# Shaping a nanobody interface against a helix-turn-helix protein

The target was a helix-turn-helix conjugative transposon-like domain-containing protein from Paenibacillaceae, possibly just one domain of it.

Target sequence: MKERRDSLRVLVAAAQSGDQHALMEIVRRFDPLIKKVKRKMIFQEREDLEQEIVEKLIRVILAYDINVPADFTSFRKCIREFVREAVEIRCPSPEETCP

Starting nanobody, numbered sequentially along the chain: QVQLVESGGGSAQPGGSLRLSCAVSGSNIFILSLGWFRQAPGKQRELVARIRLYNGSTNYADSVKGRFTISRDNGWNTVYLQSNSLKPEDSAVYYCNVRFISQSNLERQEYWGQGTQVTVSS

Predicted complex (target, then binder):
């Protein structure tokens, strides 16, 4: 039984129906990526970057078409690409480069 | 729609304690963080404490570290501020704050409570 992939699909569907705990569980599964990226930033920027990543996660989760097959590879790829972009253009002034 | 209902303000003596509560209700929102800010007369509103939903991490103003504790219930509908060892300089209007993503338009939004007065007598 492919419970892990079905479990993520179930969590996304629940999150899309307003289940805050399901949403938190999905975000928690990205914690290793978030921690890895945070270590590359100075202390003050870590909270801002983490918030941007979490907000992107929420938007991707809510917009995801759960009827698309087969696993969440594209979902994870979307988040990794966003994280890379956010790190590369991160600046101390929101006015200059931050979206 | 989002509602914030604050309670627990009032008067205290120096060294005393107060517990502030903020009940958050609303549909079609995903809470990012809950927090408390305060504003004393003639001063700008300042962060007191914040707790983030996704990892439970907290931030405190330096002036309250070790004295104040932010927490929330398991349902993430209520945030508390346990305010110990109160000083006259803690006197201010305390505002509950919620940051969330609206499910309807996926926009980040921020709501403030009406404020509750905390007064620590000198």
């Amino acid at each position: 039984m492919k419970e892990r992939r079905d479990s993520l699909r179930v969590l996304v569907a629940a999150a899309q129906s307003g289940d805050q705990h399901a949403l938190m569980e999905i975000v928690r599964r990205f914690d290793p990526l978030i921690k890895k990226v945070k270590r590359k930033m100075i202390f003050q920027e870590r909270e801002d970057l983490e918030q941007e990543i979490v907000e992107k996660l929420i938007r991707v989760i809510l917009a995801y078409d759960i009827n698309v097959p087969a696993d969440f590879t594209s979902f994870r790829k979307c988040i990794r690409e966003f994280v890379r972009e956010a790190v590369e253009i991160r600046c101390p002034s929101p006015e200059e480069t931050c979206p | 729609q989002v509602q914030l209902v604050e309670s627990g303000g009032g008067s205290a003596q120096p060294g005393g304690s107060l517990r502030l509560s903020c009940a958050v209700s609303g549909s079609n929102i995903f809470i990012l963080s809950l927090g408390w800010f305060r504003q004393a007369p003639g001063k700008q509103r300042e962060l007191v404490a914040r707790i983030r939903l996704y990892n439970g991490s907290t931030n405190y103003a330096d002036s309250v570290k070790g004295r104040f504790t932010i927490s929330r219930d398991n349902g993430w509908n209520t945030v508390y501020l346990q305010s110990n060892s109160l000083k006259p300089e803690d006197s201010a209007v305390y505002y509950c704050n919620v940051r969330f993503i609206s499910q309807s338009n996926l926009e980040r939004q921020e709501y403030w409570g009406q404020g509750t007065q905390v007064t620590v007598s000198s």

All structures and binding outcomes here were computed, and none was measured.

## CDR2 position 53 and the CDR3 loop

The first candidate combined L53->V in CDR2 with F100->V in CDR3, and the pair was predicted to be neutral. Leucine had only grazed target Q20 and M24, while valine rested against M24. Neither side chain at position 100 made lasting contact, and binder R52 lost its packing against target E47. The starting design remained the running best.

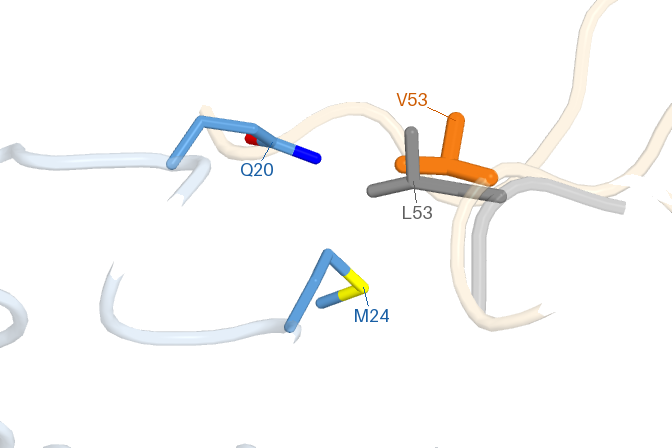
L53->V beside target Q20 and M24, with the old side chain in gray, the new one in orange and target residues in blue. Here and below, any dashes link polar atoms that lie close in one sampled model; the text goes by what most predictions agree on, which may be fewer bonds.

E107->G, in CDR3, left the ranking essentially unchanged and was not kept. Glutamate and glycine both only skimmed target R59, although binder L106 now leaned on that arginine. Despite their opposite charges, binder E107 and target R59 apparently contributed little as a pair.

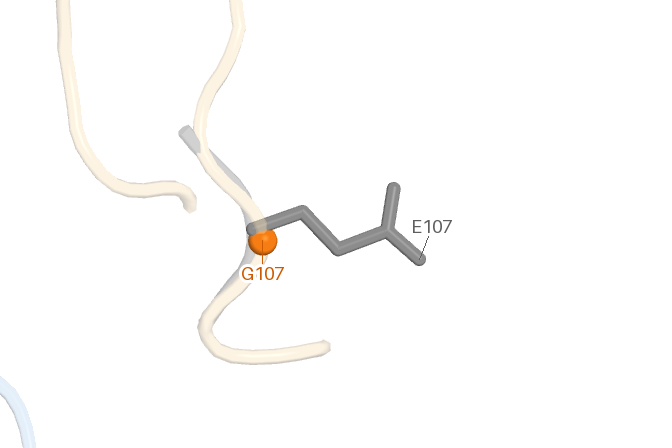
E107->G, with no target residue close enough to be drawn.

L53->Y was predicted to be tolerated, without displacing the running best. The larger ring lay against target Q20 and M24, which leucine had scarcely reached. There seemed to be room for an aromatic side chain here, but little reward for filling it.

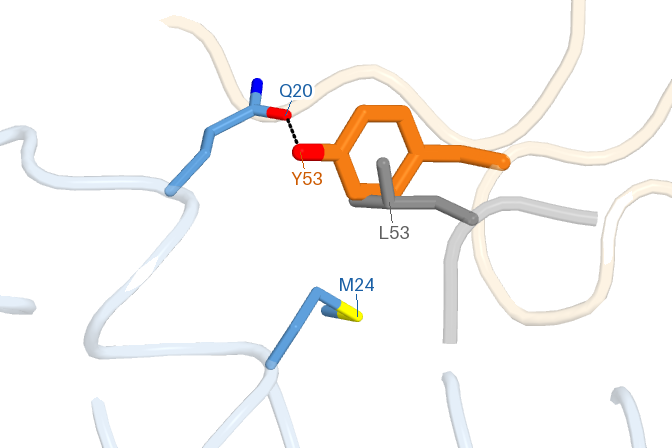
L53->Y with target Q20 and M24.

## CDR1 and its neighbouring loops

With L32->I in CDR1, the modelled interface improved. Leucine had rested on target E55 alone, whereas isoleucine also reached target I58, a natural hydrophobic partner. CDR2 adjusted too: binder R52 gained packing and a salt bridge with target E50 while losing its packing on E47, binder Y54 gained a hydrogen bond to target D31, and binder N55 lost one to target E50. Moving a branch point may therefore have reseated more than one loop. This candidate became the running best.

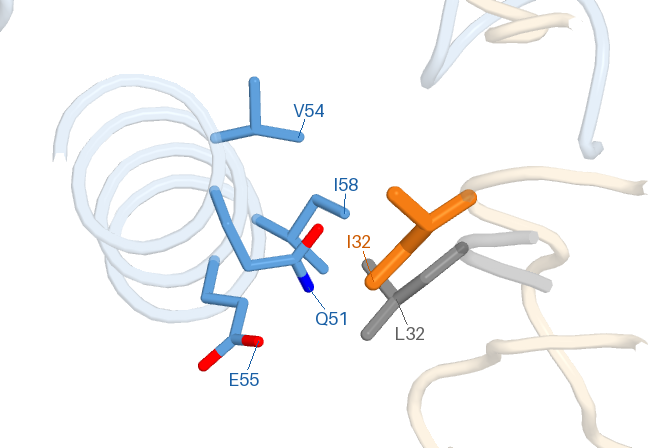
L32->I with target Q51, V54, E55 and I58.

The candidate carrying L53->K in CDR2 and L106->V in CDR3 ranked worse. Lysine exchanged leucine's contact with target M24 for a hydrogen bond to Q20. Valine kept the backbone hydrogen bond to target R59 and lay against R59 and L62. Elsewhere, the backbone bond to target Q20 passed from binder I31 to I29, and binder R52 lost its salt bridge to target E50. That loss may have mattered, but neither mutation could be blamed individually.

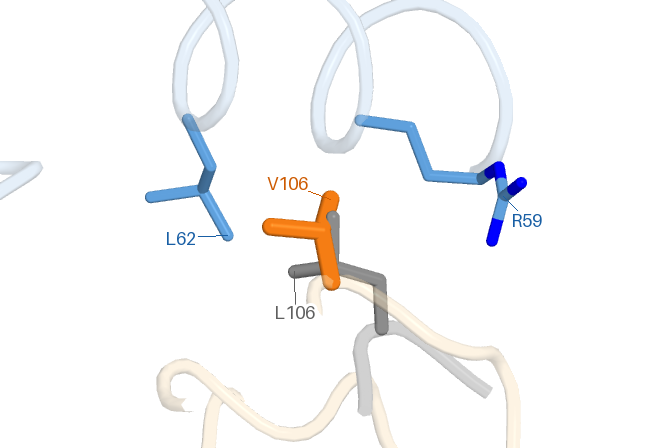
L106->V with target R59 and L62.

Two CDR1 mutations, I29->D and F30->Y, were together predicted to weaken binding. Position 29 stayed marginal to target Q20. Tyrosine added hydrogen bonds to the backbone of target A15 and G18 and kept phenylalanine's contacts with G18, L23 and L62, but not Q20. Binder I32 came away from target I58, and framework W76 from target Q20 and H21. The new polar bonds apparently did not compensate for the looser packing.

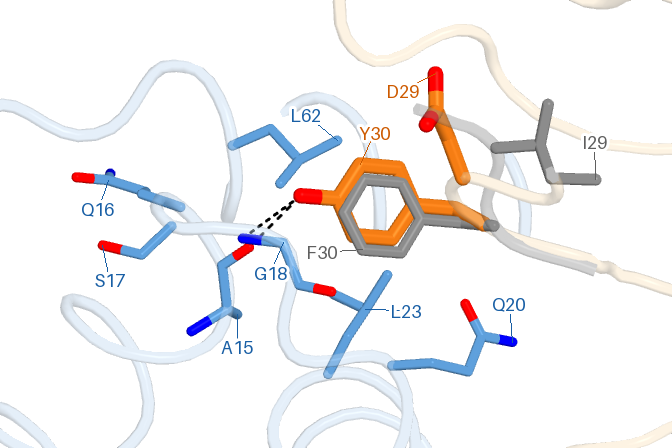
F30->Y and I29->D with target A15, G18, Q20, L23 and L62.

On its own, L106->I in CDR3 was predicted to be deleterious. The backbone hydrogen bond to target R59 survived, but the side chain no longer met target L62. Binder F30 also lost target Q20, and binder R52 lost target E50. Leucine's shape may seat this loop better than a side chain that branches next to the backbone, as both isoleucine and valine do.

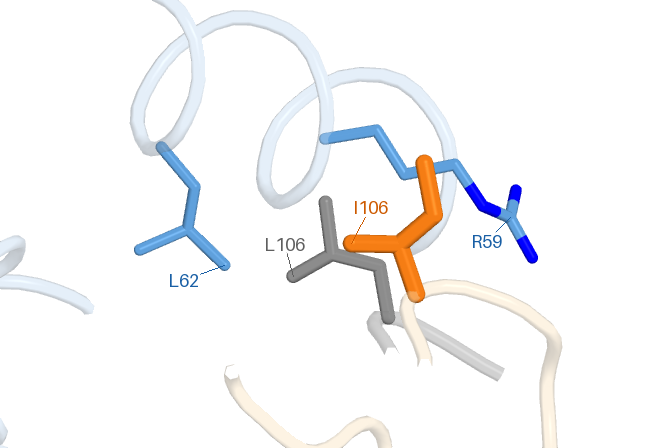
L106->I with target R59 and L62.

## The acidic residues facing CDR2 and CDR3

The modelled interface deteriorated with R52->S in CDR2. Arginine had lain along target E50 and formed a salt bridge with it, whereas the short, uncharged serine found no consistent partner. Contacts from binder I32 to target I58 and from binder W76 to target H21 also disappeared, suggesting that arginine helped position the wider interface.

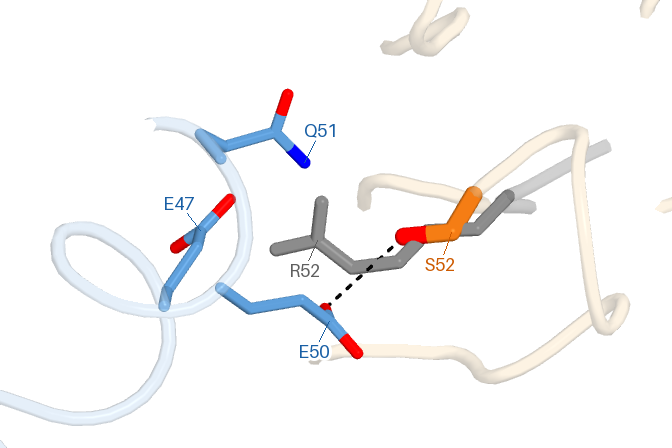
R52->S with target E47, E50 and Q51.

Y54->G, also in CDR2, was predicted to be damaging. Tyrosine had spread across target V27, D31, I34, E50 and V54, hydrogen bonding to both acidic residues. Glycine only brushed V27 and E50. Binder R52 lost its salt bridge, and binder N59 its hydrogen bond to target E47. New packing by binder F30, L53 and Q103 evidently could not replace a ring suited to both the greasy and the polar parts of this patch.

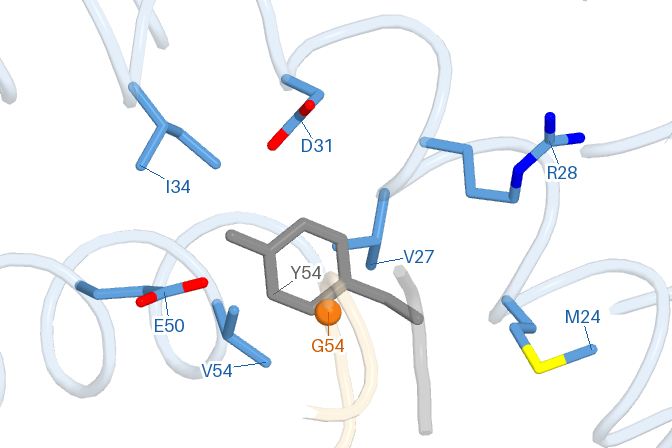
Y54->G with target V27, D31, I34, E50 and V54.

Pairing I31->L in CDR1 with R108->Y in CDR3 made no appreciable difference to the ranking, so neither was retained. Position 31 kept its hydrogen bond to target Q20, which came from the backbone. Tyrosine gave up arginine's salt bridge to target E55 but lay against E55 and Q51. Broader packing may have offset the missing charge.

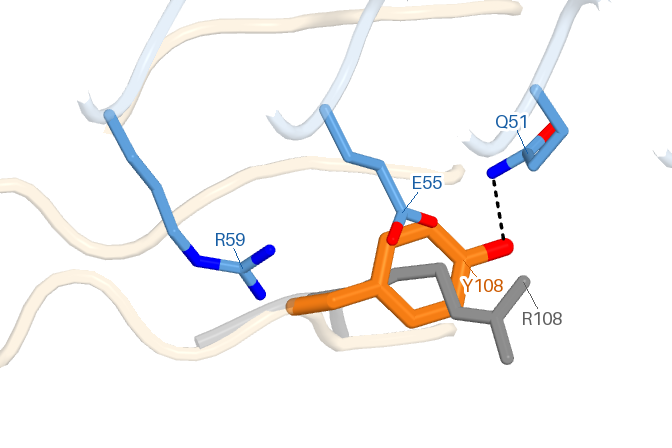
R108->Y with target Q51, E55 and R59.

R52->N ranked worse than the running best. Asparagine hardly reached target E50 and could not supply arginine's salt bridge. Binder L53 also lost target M24, and binder Y54 its hydrogen bond to target D31. As with serine, polarity alone seemed insufficient without length and positive charge.

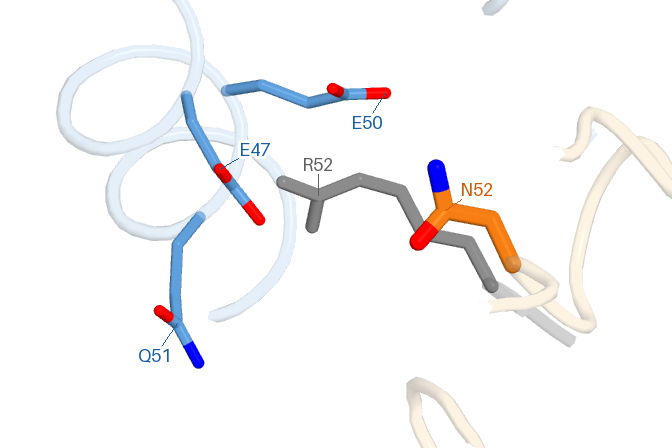
R52->N with target E47, E50 and Q51.

## The hydrophobic contacts and their margins

L53->V, now alone and on the design containing I32, was predicted to weaken binding. Valine touched target M24 just as leucine had, so the local contact explained little. The losses lay elsewhere: binder I32 against target I58, binder R52 against target E50, and the hydrogen bond from binder Y54 to target D31. All had arrived with L32->I, which may explain why valine had been tolerated in the earlier pair.

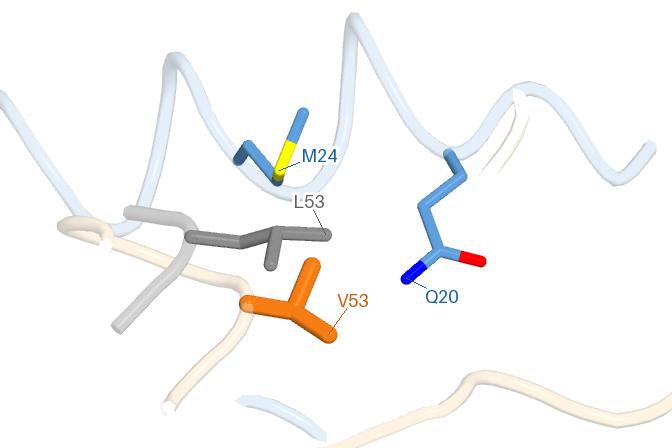
L53->V with target Q20 and M24.

The CDR1 combination of F30->N and I32->L was predicted to be neutral, and the running best stood. Asparagine retained only target L23 from phenylalanine's broad footprint. The restored leucine merely skirted target V54, E55 and I58, while binder Q103 gained contact with target L62. These contacts do not explain why the ranking held, especially as the candidate reversed an earlier gain.

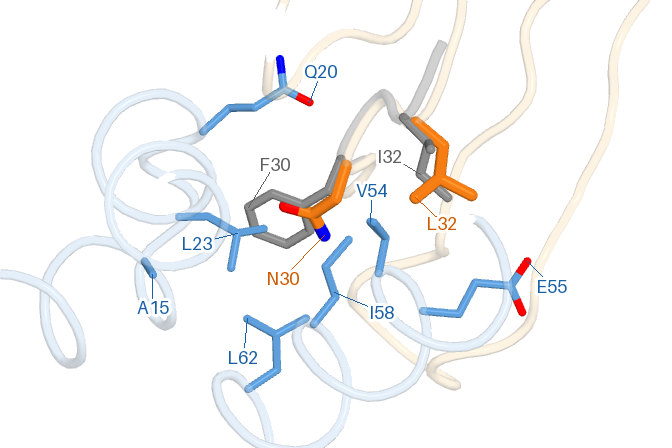
F30->N and I32->L with target A15, Q20, L23, V54, E55, I58 and L62.

L53->F in CDR2 with R108->F in CDR3 ranked about level and was not adopted. Position 53 left target M24 and only grazed Q20, while position 108 traded its salt bridge for packing against target E55 and R59. Binder I32, R52 and Y54 all gained contact with target Q51. This may have balanced the loss of binder I31's bond to target Q20, I32's packing on target I58 and R52's packing on target E50.

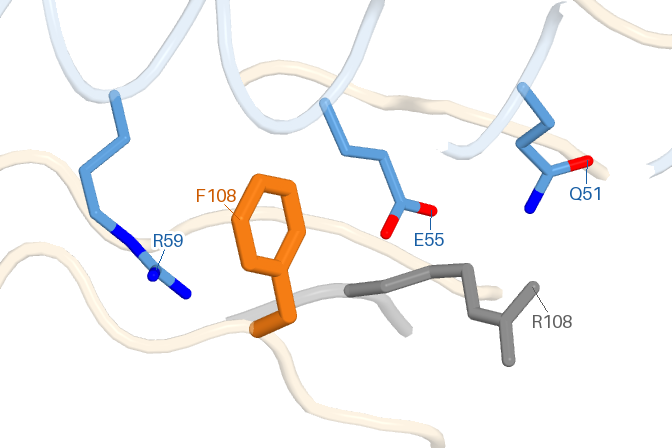
R108->F with target Q51, E55 and R59.

When L53->R was combined with L106->Y, the modelled interface deteriorated. Like lysine before it, arginine left target M24 to hydrogen bond with Q20, and binder I31 lost its own bond to that residue. Tyrosine kept the backbone bond to target R59 and covered L62 and A63, and binder I101 gained target R59. However, binder I32 and R52 lost packing on target I58 and E50, respectively. A long cation at 53 may compete with CDR1 for target Q20, though both examples came with a mutation at 106.

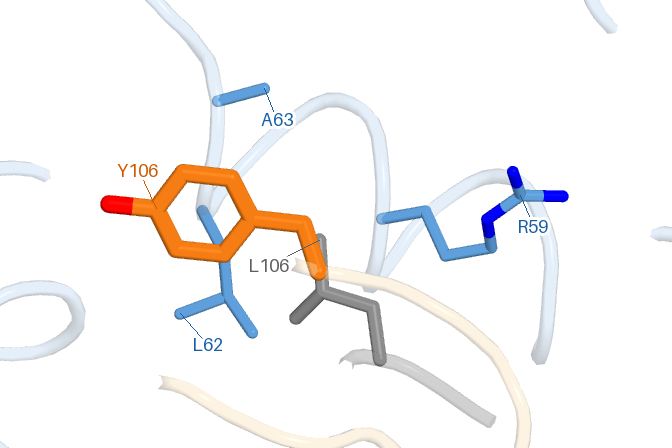
L106->Y with target R59, L62 and A63.

## The aromatic site of CDR2 and the helix bearing target E55

Y54->H in CDR2 together with R108->Q in CDR3 was predicted to be deleterious. Histidine preserved contact with target V27, E50 and V54, including the hydrogen bond to E50, but lost D31 and I34. Glutamine stayed against target E55 without a salt bridge, which binder R99 supplied instead, and binder R52 regained target E47. The smaller ring was a plausible cause, although the pairing left that unproven.

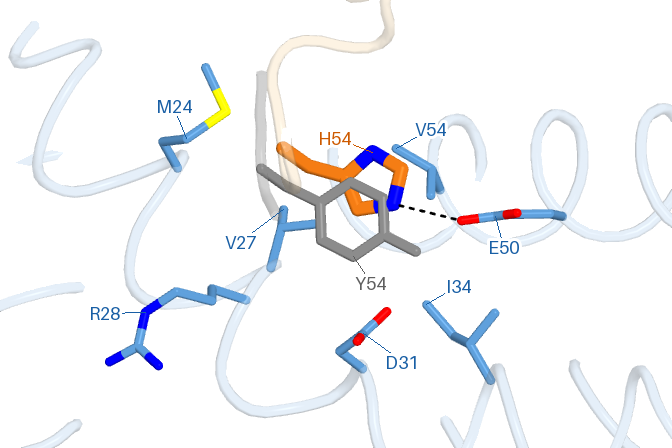
Y54->H with target V27, D31, I34, E50 and V54.

The adjacent CDR2 mutations Y54->N and N55->T ranked worse. Asparagine at 54 met only target M24, abandoning tyrosine's patch, and threonine lost the hydrogen bond and close contact that binder N55 had made with target D31. Binder R52 gained a hydrogen bond to target Q51, apparently too little in exchange. Again, a candidate with a smaller residue at 54 had fared poorly.

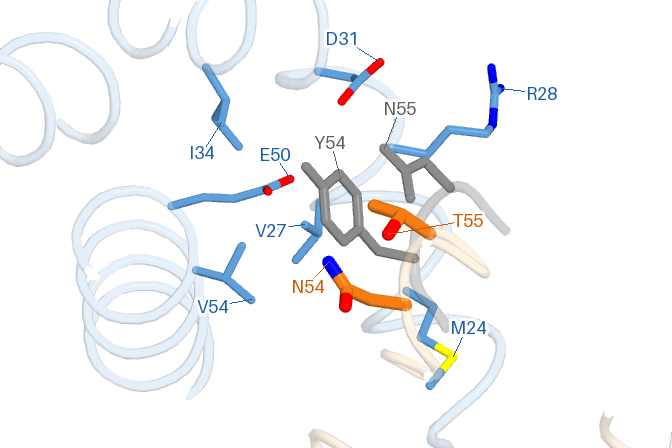
Y54->N and N55->T with target M24, V27, D31, I34, E50 and V54.

I31->L in CDR1 with I101->M in CDR3 was predicted to strengthen binding. Leucine preserved the backbone bond to target Q20. Methionine kept isoleucine's contacts with target E55 and I58 and extended to R59, as a longer, flexible side chain can. Binder L106 also settled against target R59, while binder Q103 lost its hydrogen bond to the backbone of target Q16. The contacts pointed toward methionine, but it was never tested alone. Both mutations entered the running best.

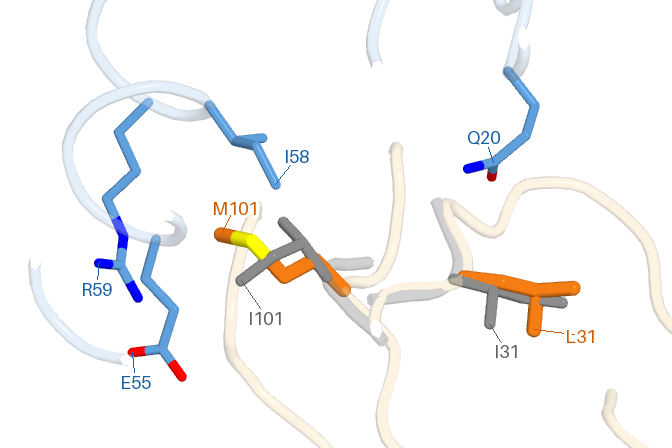
I101->M and I31->L with target Q20, E55, I58 and R59.

## The whole interface

The best design overall carried I31->L, L32->I and I101->M. It ranked far better than the start, and its interface was predicted with moderate confidence.

Final sequence: QVQLVESGGGSAQPGGSLRLSCAVSGSNIFLISLGWFRQAPGKQRELVARIRLYNGSTNYADSVKGRFTISRDNGWNTVYLQSNSLKPEDSAVYYCNVRFMSQSNLERQEYWGQGTQVTVSS

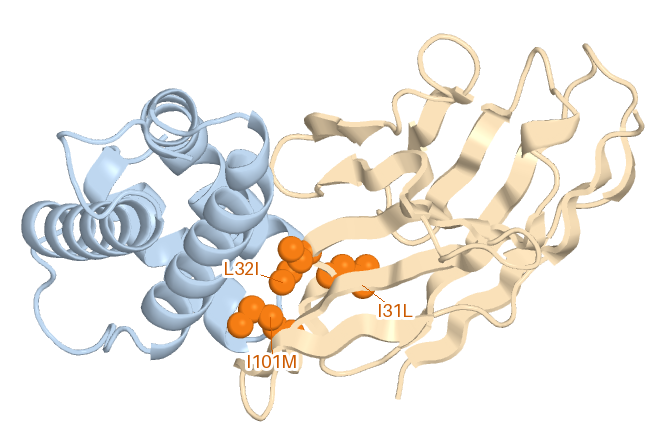
The final complex, with the target in pale blue, the binder in pale orange and side chains that differ from the start as orange spheres.

The predictions favored a CDR2 with arginine at 52, pairing with target E50, and tyrosine at 54, covering target V27, I34 and V54 while hydrogen bonding to D31 and E50. They also favored hydrophobic side chains along the helix bearing target I58, R59 and L62: isoleucine at binder position 32, methionine at 101 (alongside L31) and leucine at 106. Binder F30, the backbone of residue 31 and framework W76 held the region around target Q20, though F30 was replaced without penalty in one pair.

Position 107 tolerated glycine, and position 108 accepted aromatic rings in paired mutations. The predictions argued against short neutral residues at 52, smaller residues at 54, replacing L106, and valine at 53 once I32 was present. Lysine or arginine at 53 was disfavored less conclusively. New hydrogen bonds were not predicted to help when established packing was lost with them.